# Fitting a nanobody to a charged helical surface

How can a binder satisfy both acidic and basic side chains while covering the nonpolar patches between them? That is the problem posed by this largely helical site on a glycosyl transferase family 3 N-terminal domain-containing protein from Cyanophyceae. All structures and effects on binding here are computed, not measured: each outcome reflects a model's assessment of the predicted interface.

Target sequence: MQAQAALPQLSVEQIVERIFTSRKISRADQQWLMSAMLSKDSLSPEDQTLISRLFHSLQKGTIRAVD

Starting nanobody: EVQLVESGGGLVQPGGSLRLSCAASGFKLSLWDVSWVRQAPGKGLEWIGRIEPDDDTAYNPSLKSLVTISRDNSKNTLYLQMNSLRAEDTATYYCARFRSWYNPDTGYLSDSVDYWGQGTTVTVSS

Backbone model:
């Protein structure tokens, strides 16, 4: 069932994977991702790529904003 | 330890078909842009196409009718189906993983290759 890994803390990869799987992103997730991109000096190159691909998909409309 | 390993190359007759595989390890292929690229003998690199994490595809317009890219996430493997092969399709075929940077101020997505496979050679000859 889709309720796997509702644990206290998820990695960037886990959050991004969840969003690509569901094709939906909440306003809270959008704000979190935008804040992470603006403070990119703290992100690994791999995490930057994952978030960047996600924002690209949001810009294209292949992932839908909800809420 | 990111690795990309291409396979499936070989000798094929003109008009034939071939499917290449790119087995990825050390990362989840489904979350990354991994492209197919080829290099014919004595020539530069030619981008073939990609499939993105949202399943959007993009192809080099000059090759679009000859190729299909697909992905099997359960095997962490990317595929390139090639049809109606010609002598000019003789090349080494690579898969390449792209690192990306999104600038929220400009809306630009920039990318560059951070890992290459070793390549698999396709020869189209009678």
């Amino acid at each position: 069932m889709q309720a796997q890994a509702a644990l206290p803390q998820l990695s960037v990869e886990q959050i991004v994977e969840r969003i690509f799987t569901s094709r939906k992103i909440s306003r809270a997730d959008q704000q979190w991702l935008m804040s992470a991109m603006l403070s990119k000096d703290s992100l690994s190159p791999e995490d930057q790529t994952l978030i960047s691909r996600l924002f690209h998909s949001l810009q294209k409309g292949t992932i839908r904003a909800v809420d | 330890e990111v690795q990309l390993v291409e396979s499936g190359g070989g000798l094929v007759q003109p008009g034939g078909s071939l499917r290449l595989s790119c087995a990825a390890s050390g990362f989840k292929l489904s979350l990354w842009d991994v492209s197919w690229v080829r290099q014919a003998p004595g020539k530069g690199l030619e981008w073939i196409g990609r499939i993105e994490p949202d399943d959007d595809t993009a192809y080099n317009p000059s090759l679009k009718s000859l190729v299909t890219i697909s992905r099997d996430n359960s095997k962490n493997t990317l595929y390139l189906q090639m049809n109606s092969l010609r002598a000019e399709d003789t090349a080494t075929y690579y898969c390449a993983r792209f690192r990306s940077w999104y600038n929220p101020d400009t809306g630009y997505l920039s990318d560059s290759v951070d890992y290459w496979g070793q390549g698999t050679t396709v020869t189209v000859s009678s």

Substitutions lie in the nanobody's binding loops, CDR1 to CDR3. Each design is built from and compared with the baseline, the best design so far.

## Isoleucine in place of Lys28 and Leu109

Lys28 in CDR1 forms a salt bridge with target Glu17, and Leu109 in CDR3 rests against target Ser52 and His56. What does isoleucine do at both positions?

Result: Predicted affinity falls, and the baseline stays. Ile28 touches target Glu13, with no salt bridge, while Ile109 meets target Arg53 and His56. Binder Asp33 also loses its bridge to Arg53. These contacts do not reveal which substitution is responsible.

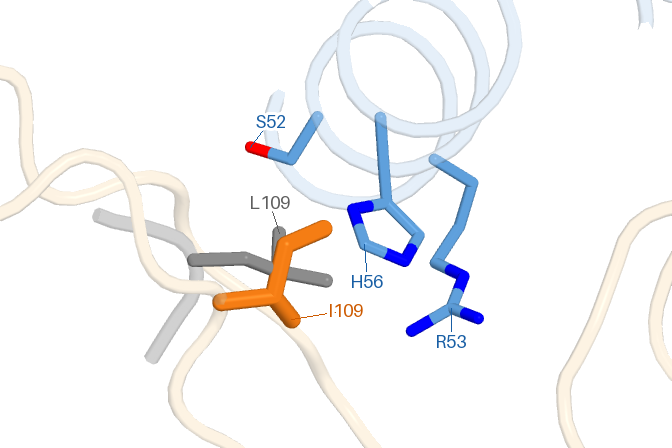
Isoleucine in place of Leu109 near target Ser52, Arg53 and His56, with the old side chain gray, the new one orange and target residues blue. Dashes in these pictures mark polar contacts in a single prediction; the description keeps to bonds found in a majority of the models.

## Threonine in place of Lys28, asparagine in place of Arg99

Lys28 pairs with target Glu17, while Arg99 in CDR3 touches target Pro45. How do shorter, neutral side chains compare?

Result: The pair is predicted to impair binding severely and is discarded. No reliable binding arrangement emerges. Removing two positive charges near target glutamates may contribute.

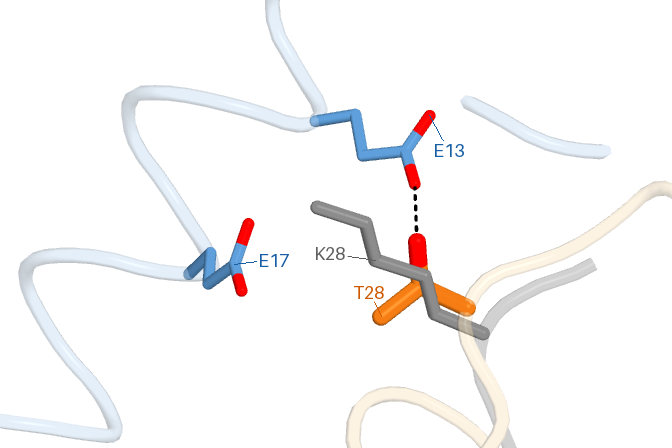
Threonine in place of Lys28, near target Glu13 and Glu17.

## Tyrosine in place of Pro53, glutamine in place of Asp55

In CDR2, Pro53 lies against target Phe20, and Asp55 forms a salt bridge with target Arg23. What follows from an aromatic ring and a neutral amide?

Result: Predicted affinity falls sharply, so neither is kept. Tyr53 still touches Phe20, but Gln55 finds no lasting partner, and binder Glu52 loses its bridge to target Arg53. Lost charge pairing and altered loop shape are both plausible causes.

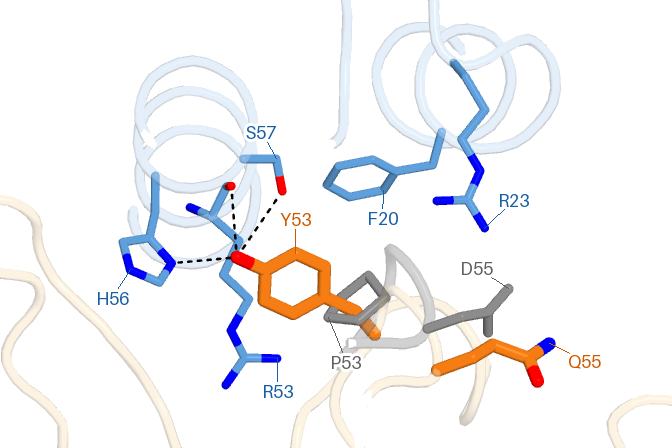
Tyrosine in place of Pro53 and glutamine in place of Asp55, near target Phe20, Arg23 and Arg53.

## Asparagine in place of Trp32 and Tyr102

Trp32 in CDR1 covers target Glu46, Thr49 and Leu50. Tyr102 in CDR3 contacts target Ser52 and Phe55, and a backbone hydrogen bond links it to Ser52. How do two asparagines fare?

Result: A large fall in predicted affinity rules this design out. The nanobody cannot be placed with confidence, perhaps because small amides cannot replace the broad surfaces of two aromatic side chains.

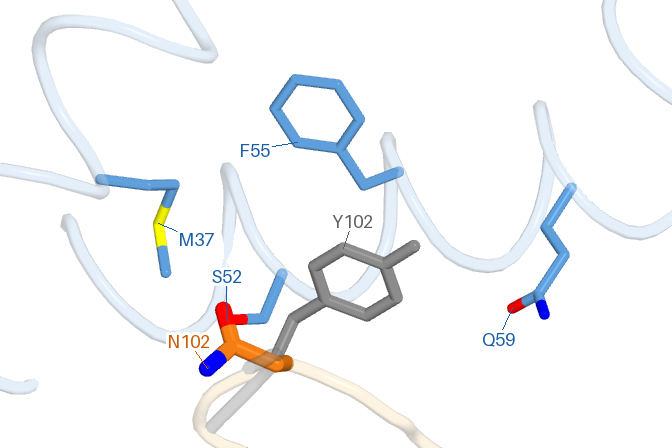
Asparagine in place of Tyr102, overlaid on the baseline's pose near target Met37, Ser52 and Phe55.

## Asparagine in place of Trp101

Trp101 in CDR3 leans on target Gln48. What happens with a small polar side chain here?

Result: Predicted affinity is essentially unchanged, and tryptophan stays. Asn101 hydrogen-bonds to target Lys40, and binder Tyr102 gains contact with target Met37. These may offset the missing ring, or the ring may contribute little.

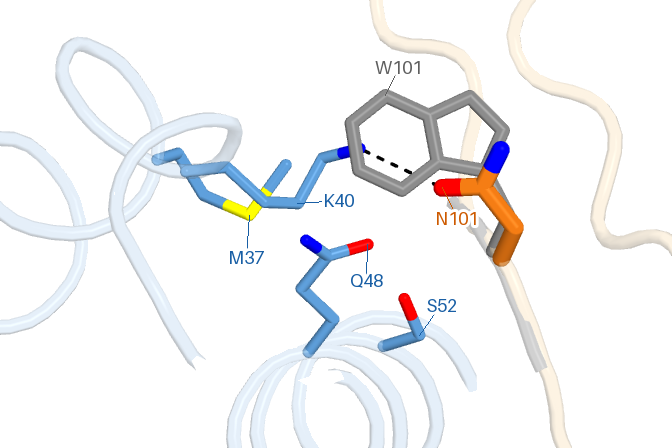
Asparagine in place of Trp101, near target Met37, Lys40 and Gln48.

## Tyrosine in place of Lys28, aspartate in place of Tyr102

Lys28 bridges to target Glu17, and Tyr102 sits against target Ser52 and Phe55. What comes of adding a ring at one position and an acid at the other?

Result: Predicted affinity falls steeply, and the baseline stands. There is no dependable model of the complex. A carboxylate beside nonpolar Phe55 is plausibly costly, although the two effects cannot be separated.

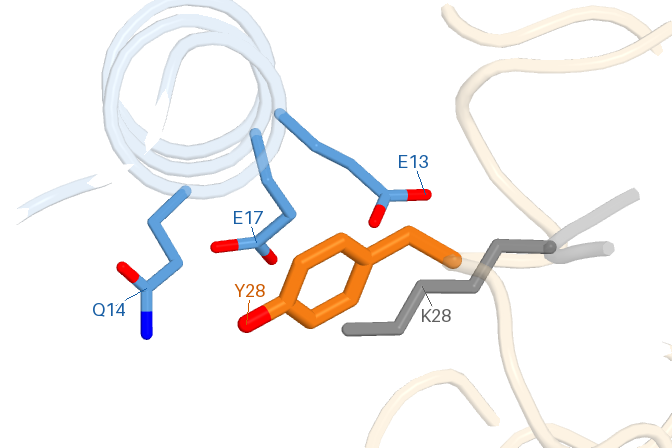
Tyrosine in place of Lys28, near target Glu13, Gln14 and Glu17.

## Leucine in place of Pro104, isoleucine in place of Leu109

In CDR3, Pro104 touches target Met34, while Leu109 meets target Ser52 and His56. How does reshaping these nonpolar residues affect the interface?

Result: The pair is predicted to improve binding and enters the baseline. Leu104 reaches target Met37 and Phe55, and Ile109 adds target Arg53 to that position's contacts. Binder Tyr102 gains Met37 and a backbone hydrogen bond to target Lys40. Better coverage of the hydrophobic patch is a likely reason, though neither substitution is tested alone.

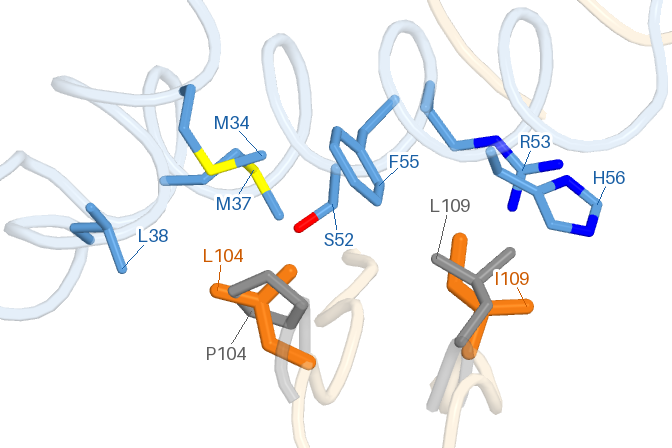
Leucine in place of Pro104 and isoleucine in place of Leu109, near target Met34, Met37, Arg53 and Phe55.

## Glutamine in place of Trp101

Trp101 now contacts target Lys40 and Gln48. How does a flexible amide compare?

Result: Predicted affinity holds about level, so the baseline is retained. Gln101 only grazes target Gln48 and Ser52, while binder Leu104 trades target Phe55 for Leu38. This suggests that the ring at 101 is dispensable.

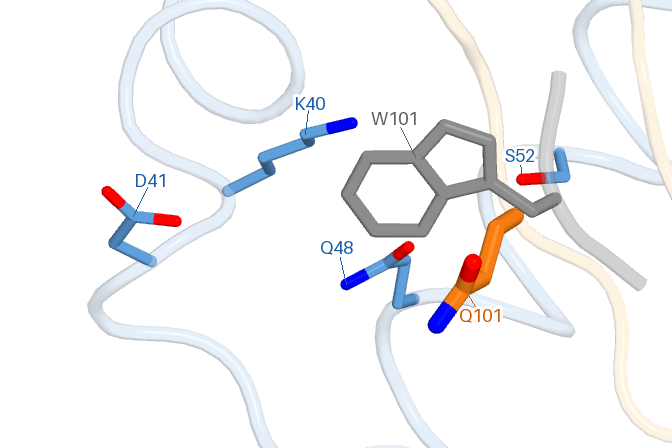
Glutamine in place of Trp101, near target Lys40, Gln48 and Ser52.

## Asparagine in place of Asp54 and Tyr102

Asp54 in CDR2 touches target Phe20, hydrogen-bonds with target Arg23, Ser57 and Thr62, and pairs with target Lys60. Tyr102 engages target Met37, Lys40, Ser52, Phe55 and His56. What is the effect of two amides?

Result: This design is predicted to impair binding greatly and is set aside. Its placement on the target is uncertain. Losing the charge facing Lys60, the ring beside Phe55, or both could explain the fall.

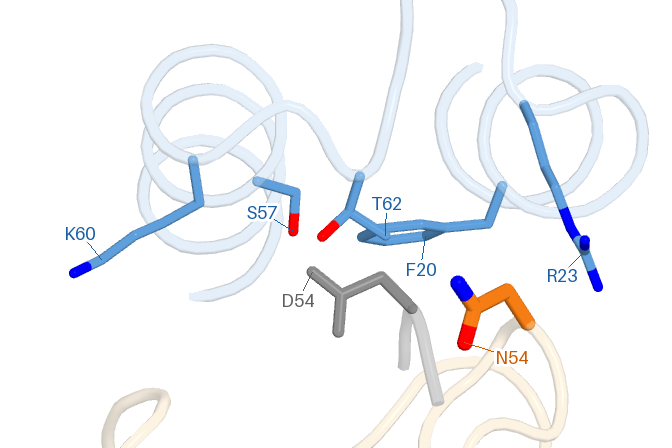
Asparagine in place of Asp54, near target Arg23, Ser57, Lys60 and Thr62.

## Tryptophan in place of Pro53

Pro53 rests on target Phe20. What does a much larger ring system do?

Result: Predicted affinity falls, and proline stays. Trp53 reaches target Phe20, Ser57, Thr62 and Ile63, hydrogen-bonding to Ser57. However, binder Glu52 loses its bridge to target Arg53, and binder Leu31 leaves target Leu50. The new contacts seem to come at the expense of the surrounding fit.

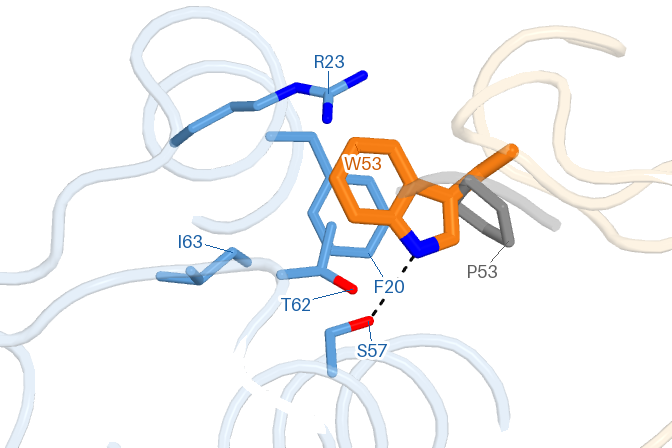
Tryptophan in place of Pro53, near target Phe20, Ser57, Thr62 and Ile63.

## Isoleucine in place of Lys28, tyrosine in place of Trp32

Lys28 touches target Glu13 and pairs with target Glu17, while Trp32 spans target Glu46, Thr49 and Leu50. How does CDR1 respond to a branched hydrocarbon and a smaller ring?

Result: Predicted affinity rises, and both substitutions carry forward. Ile28 keeps Glu13, and Tyr32 keeps Thr49 and Leu50. Target Arg53 gains contact with binder Pro53 and a salt bridge with binder Asp33. The smaller ring may let the loops settle differently, but its effect is not isolated. The baseline now holds both isoleucines that earlier lowered predicted affinity together, so context appears to matter.

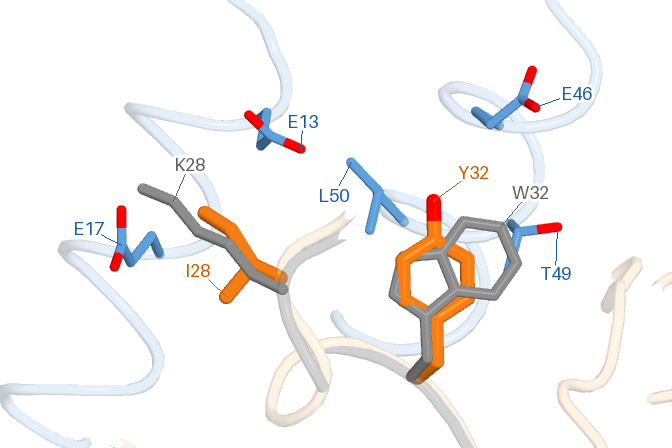
Isoleucine in place of Lys28 and tyrosine in place of Trp32, near target Glu13, Glu17, Thr49 and Leu50.

## Arginine in place of Ile28, tyrosine in place of Pro53

Ile28 contacts target Glu13, and Pro53 meets target Phe20 and Arg53. What do a positive charge and an aromatic ring bring?

Result: Predicted affinity falls a long way, and both are dropped. No trustworthy pose is available to inspect. Earlier replacements of Pro53 cast suspicion on the tyrosine, without clearing the arginine.

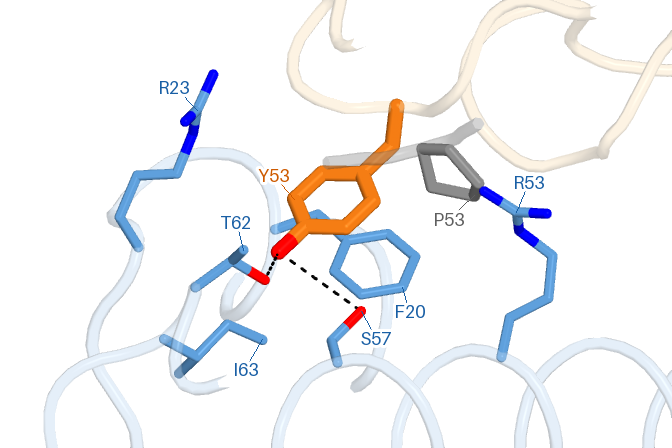
Tyrosine in place of Pro53, near target Phe20, Arg23 and Arg53.

## Asparagine in place of Trp101, on the current baseline

Trp101 now lies along target Lys40, Asp41 and Gln48. How does asparagine fare in this setting?

Result: Predicted affinity scarcely moves, and the baseline keeps tryptophan. Asn101 again hydrogen-bonds to Lys40. This polar part of the target apparently accepts either a ring or an amide.

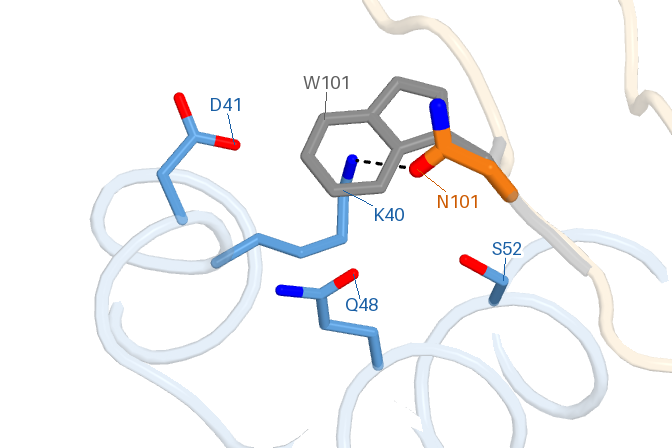
Asparagine in place of Trp101, near target Lys40, Asp41 and Gln48.

## Glutamine in place of Pro53

Pro53 sits against target Phe20 and Arg53. What changes with a slimmer alternative to the aromatic side chains?

Result: Glutamine is predicted to impair binding severely and is rejected. It touches Phe20 and hydrogen-bonds to its backbone, but binder Asp54 loses target Ser57, and binder Asp33 loses its bridge to Arg53. Since flexible and bulky replacements both fare poorly, proline's constraint on the backbone may be what positions CDR2.

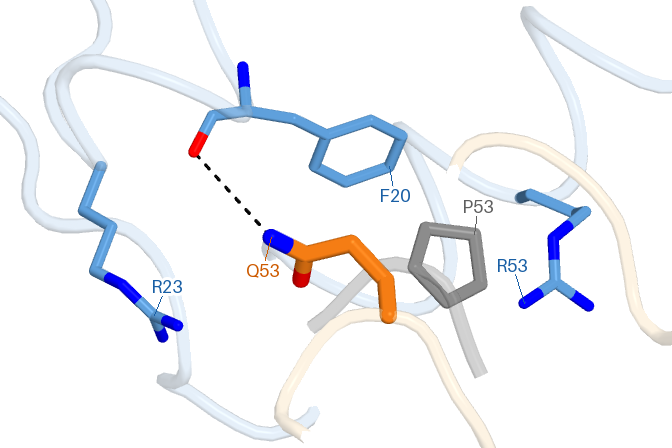
Glutamine in place of Pro53, near target Phe20, Arg23 and Arg53.

## Threonine in place of Ser100, serine in place of Ile109

Ser100 in CDR3 hydrogen-bonds with target Thr49 and Arg53, while Ile109 covers target Ser52, Arg53 and His56. What happens when one grows and the other shrinks?

Result: The fall in predicted affinity is large, leaving the baseline as it is. The binding geometry is unresolved. Threonine's extra methyl group might crowd the helix, or serine might sacrifice useful nonpolar contact.

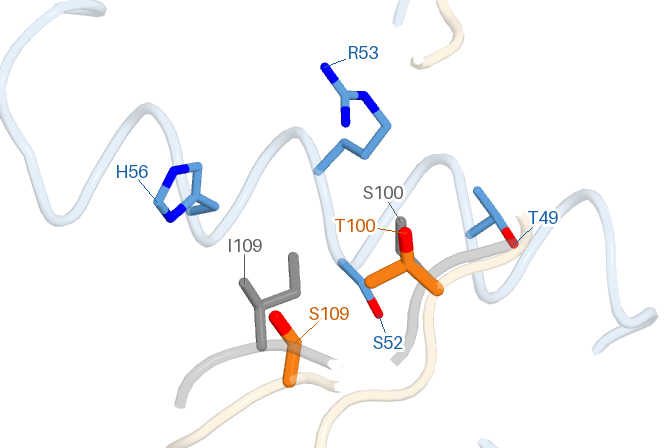
Threonine in place of Ser100 and serine in place of Ile109, near target Thr49, Ser52, Arg53 and His56.

## Leucine in place of Asp33

Asp33 in CDR1 forms a salt bridge with target Arg53. How does a nonpolar side chain of similar shape compare?

Result: Predicted affinity rises, and leucine joins the baseline. Leu33 lies against Arg53, which still pairs with binder Glu52 and Asp111. With that charge already balanced, nonpolar contact may be worth more than another acid that must shed water to bind.

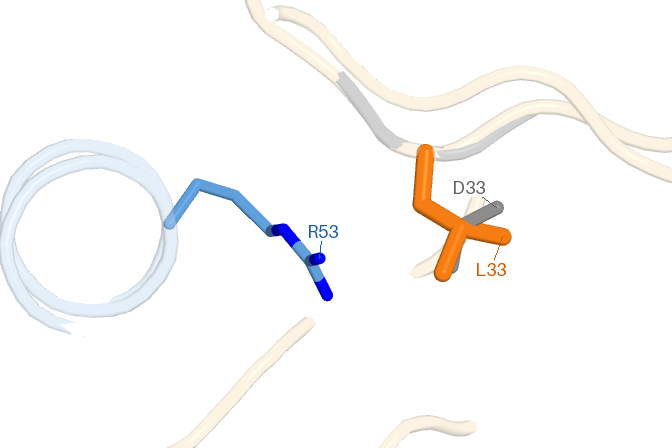
Leucine in place of Asp33, beside target Arg53.

## What this target wants from a binder

The best design carries Ile28, Tyr32, Leu33, Leu104 and Ile109, and its predicted affinity is far above that of the starting nanobody.

Final sequence: EVQLVESGGGLVQPGGSLRLSCAASGFILSLYLVSWVRQAPGKGLEWIGRIEPDDDTAYNPSLKSLVTISRDNSKNTLYLQMNSLRAEDTATYYCARFRSWYNLDTGYISDSVDYWGQGTTVTVSS

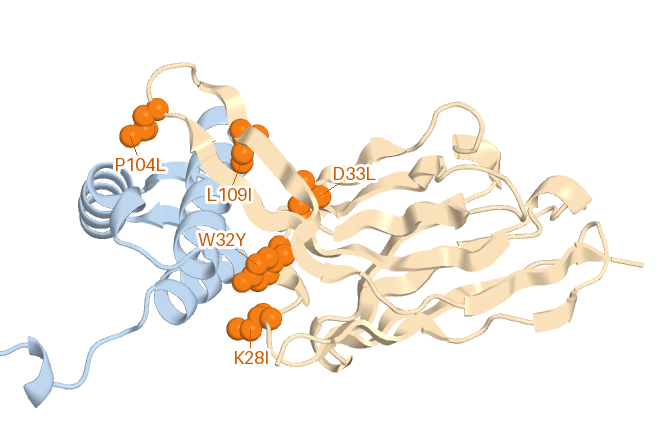
The final complex, with the target pale blue, the binder pale orange and side chains that differ from the start as orange spheres.

The predictions favor an acidic CDR2, with binder Glu52, Asp54, Asp55 and Asp56 facing the basic cluster of target Arg23, Arg53 and Lys60, and binder Pro53 against target Phe20. Around target Arg53, they favor a mixture: charge from binder Glu52 and Asp111, a hydrogen bond from Ser100, and nonpolar cover from Leu33 and Ile109.

Paired substitutions give less direct support for aromatic Tyr102 and aliphatic Leu104 over target Met37 and Phe55, and for Tyr32, accompanied by Ile28, with its ring over target Thr49 and Leu50. Binder position 101 tolerates tryptophan, asparagine or glutamine.

The predictions argue against replacing Pro53, even when the replacement adds contacts. They also disfavor every tested combination that puts a small polar or acidic side chain at binder position 32, 102 or 109.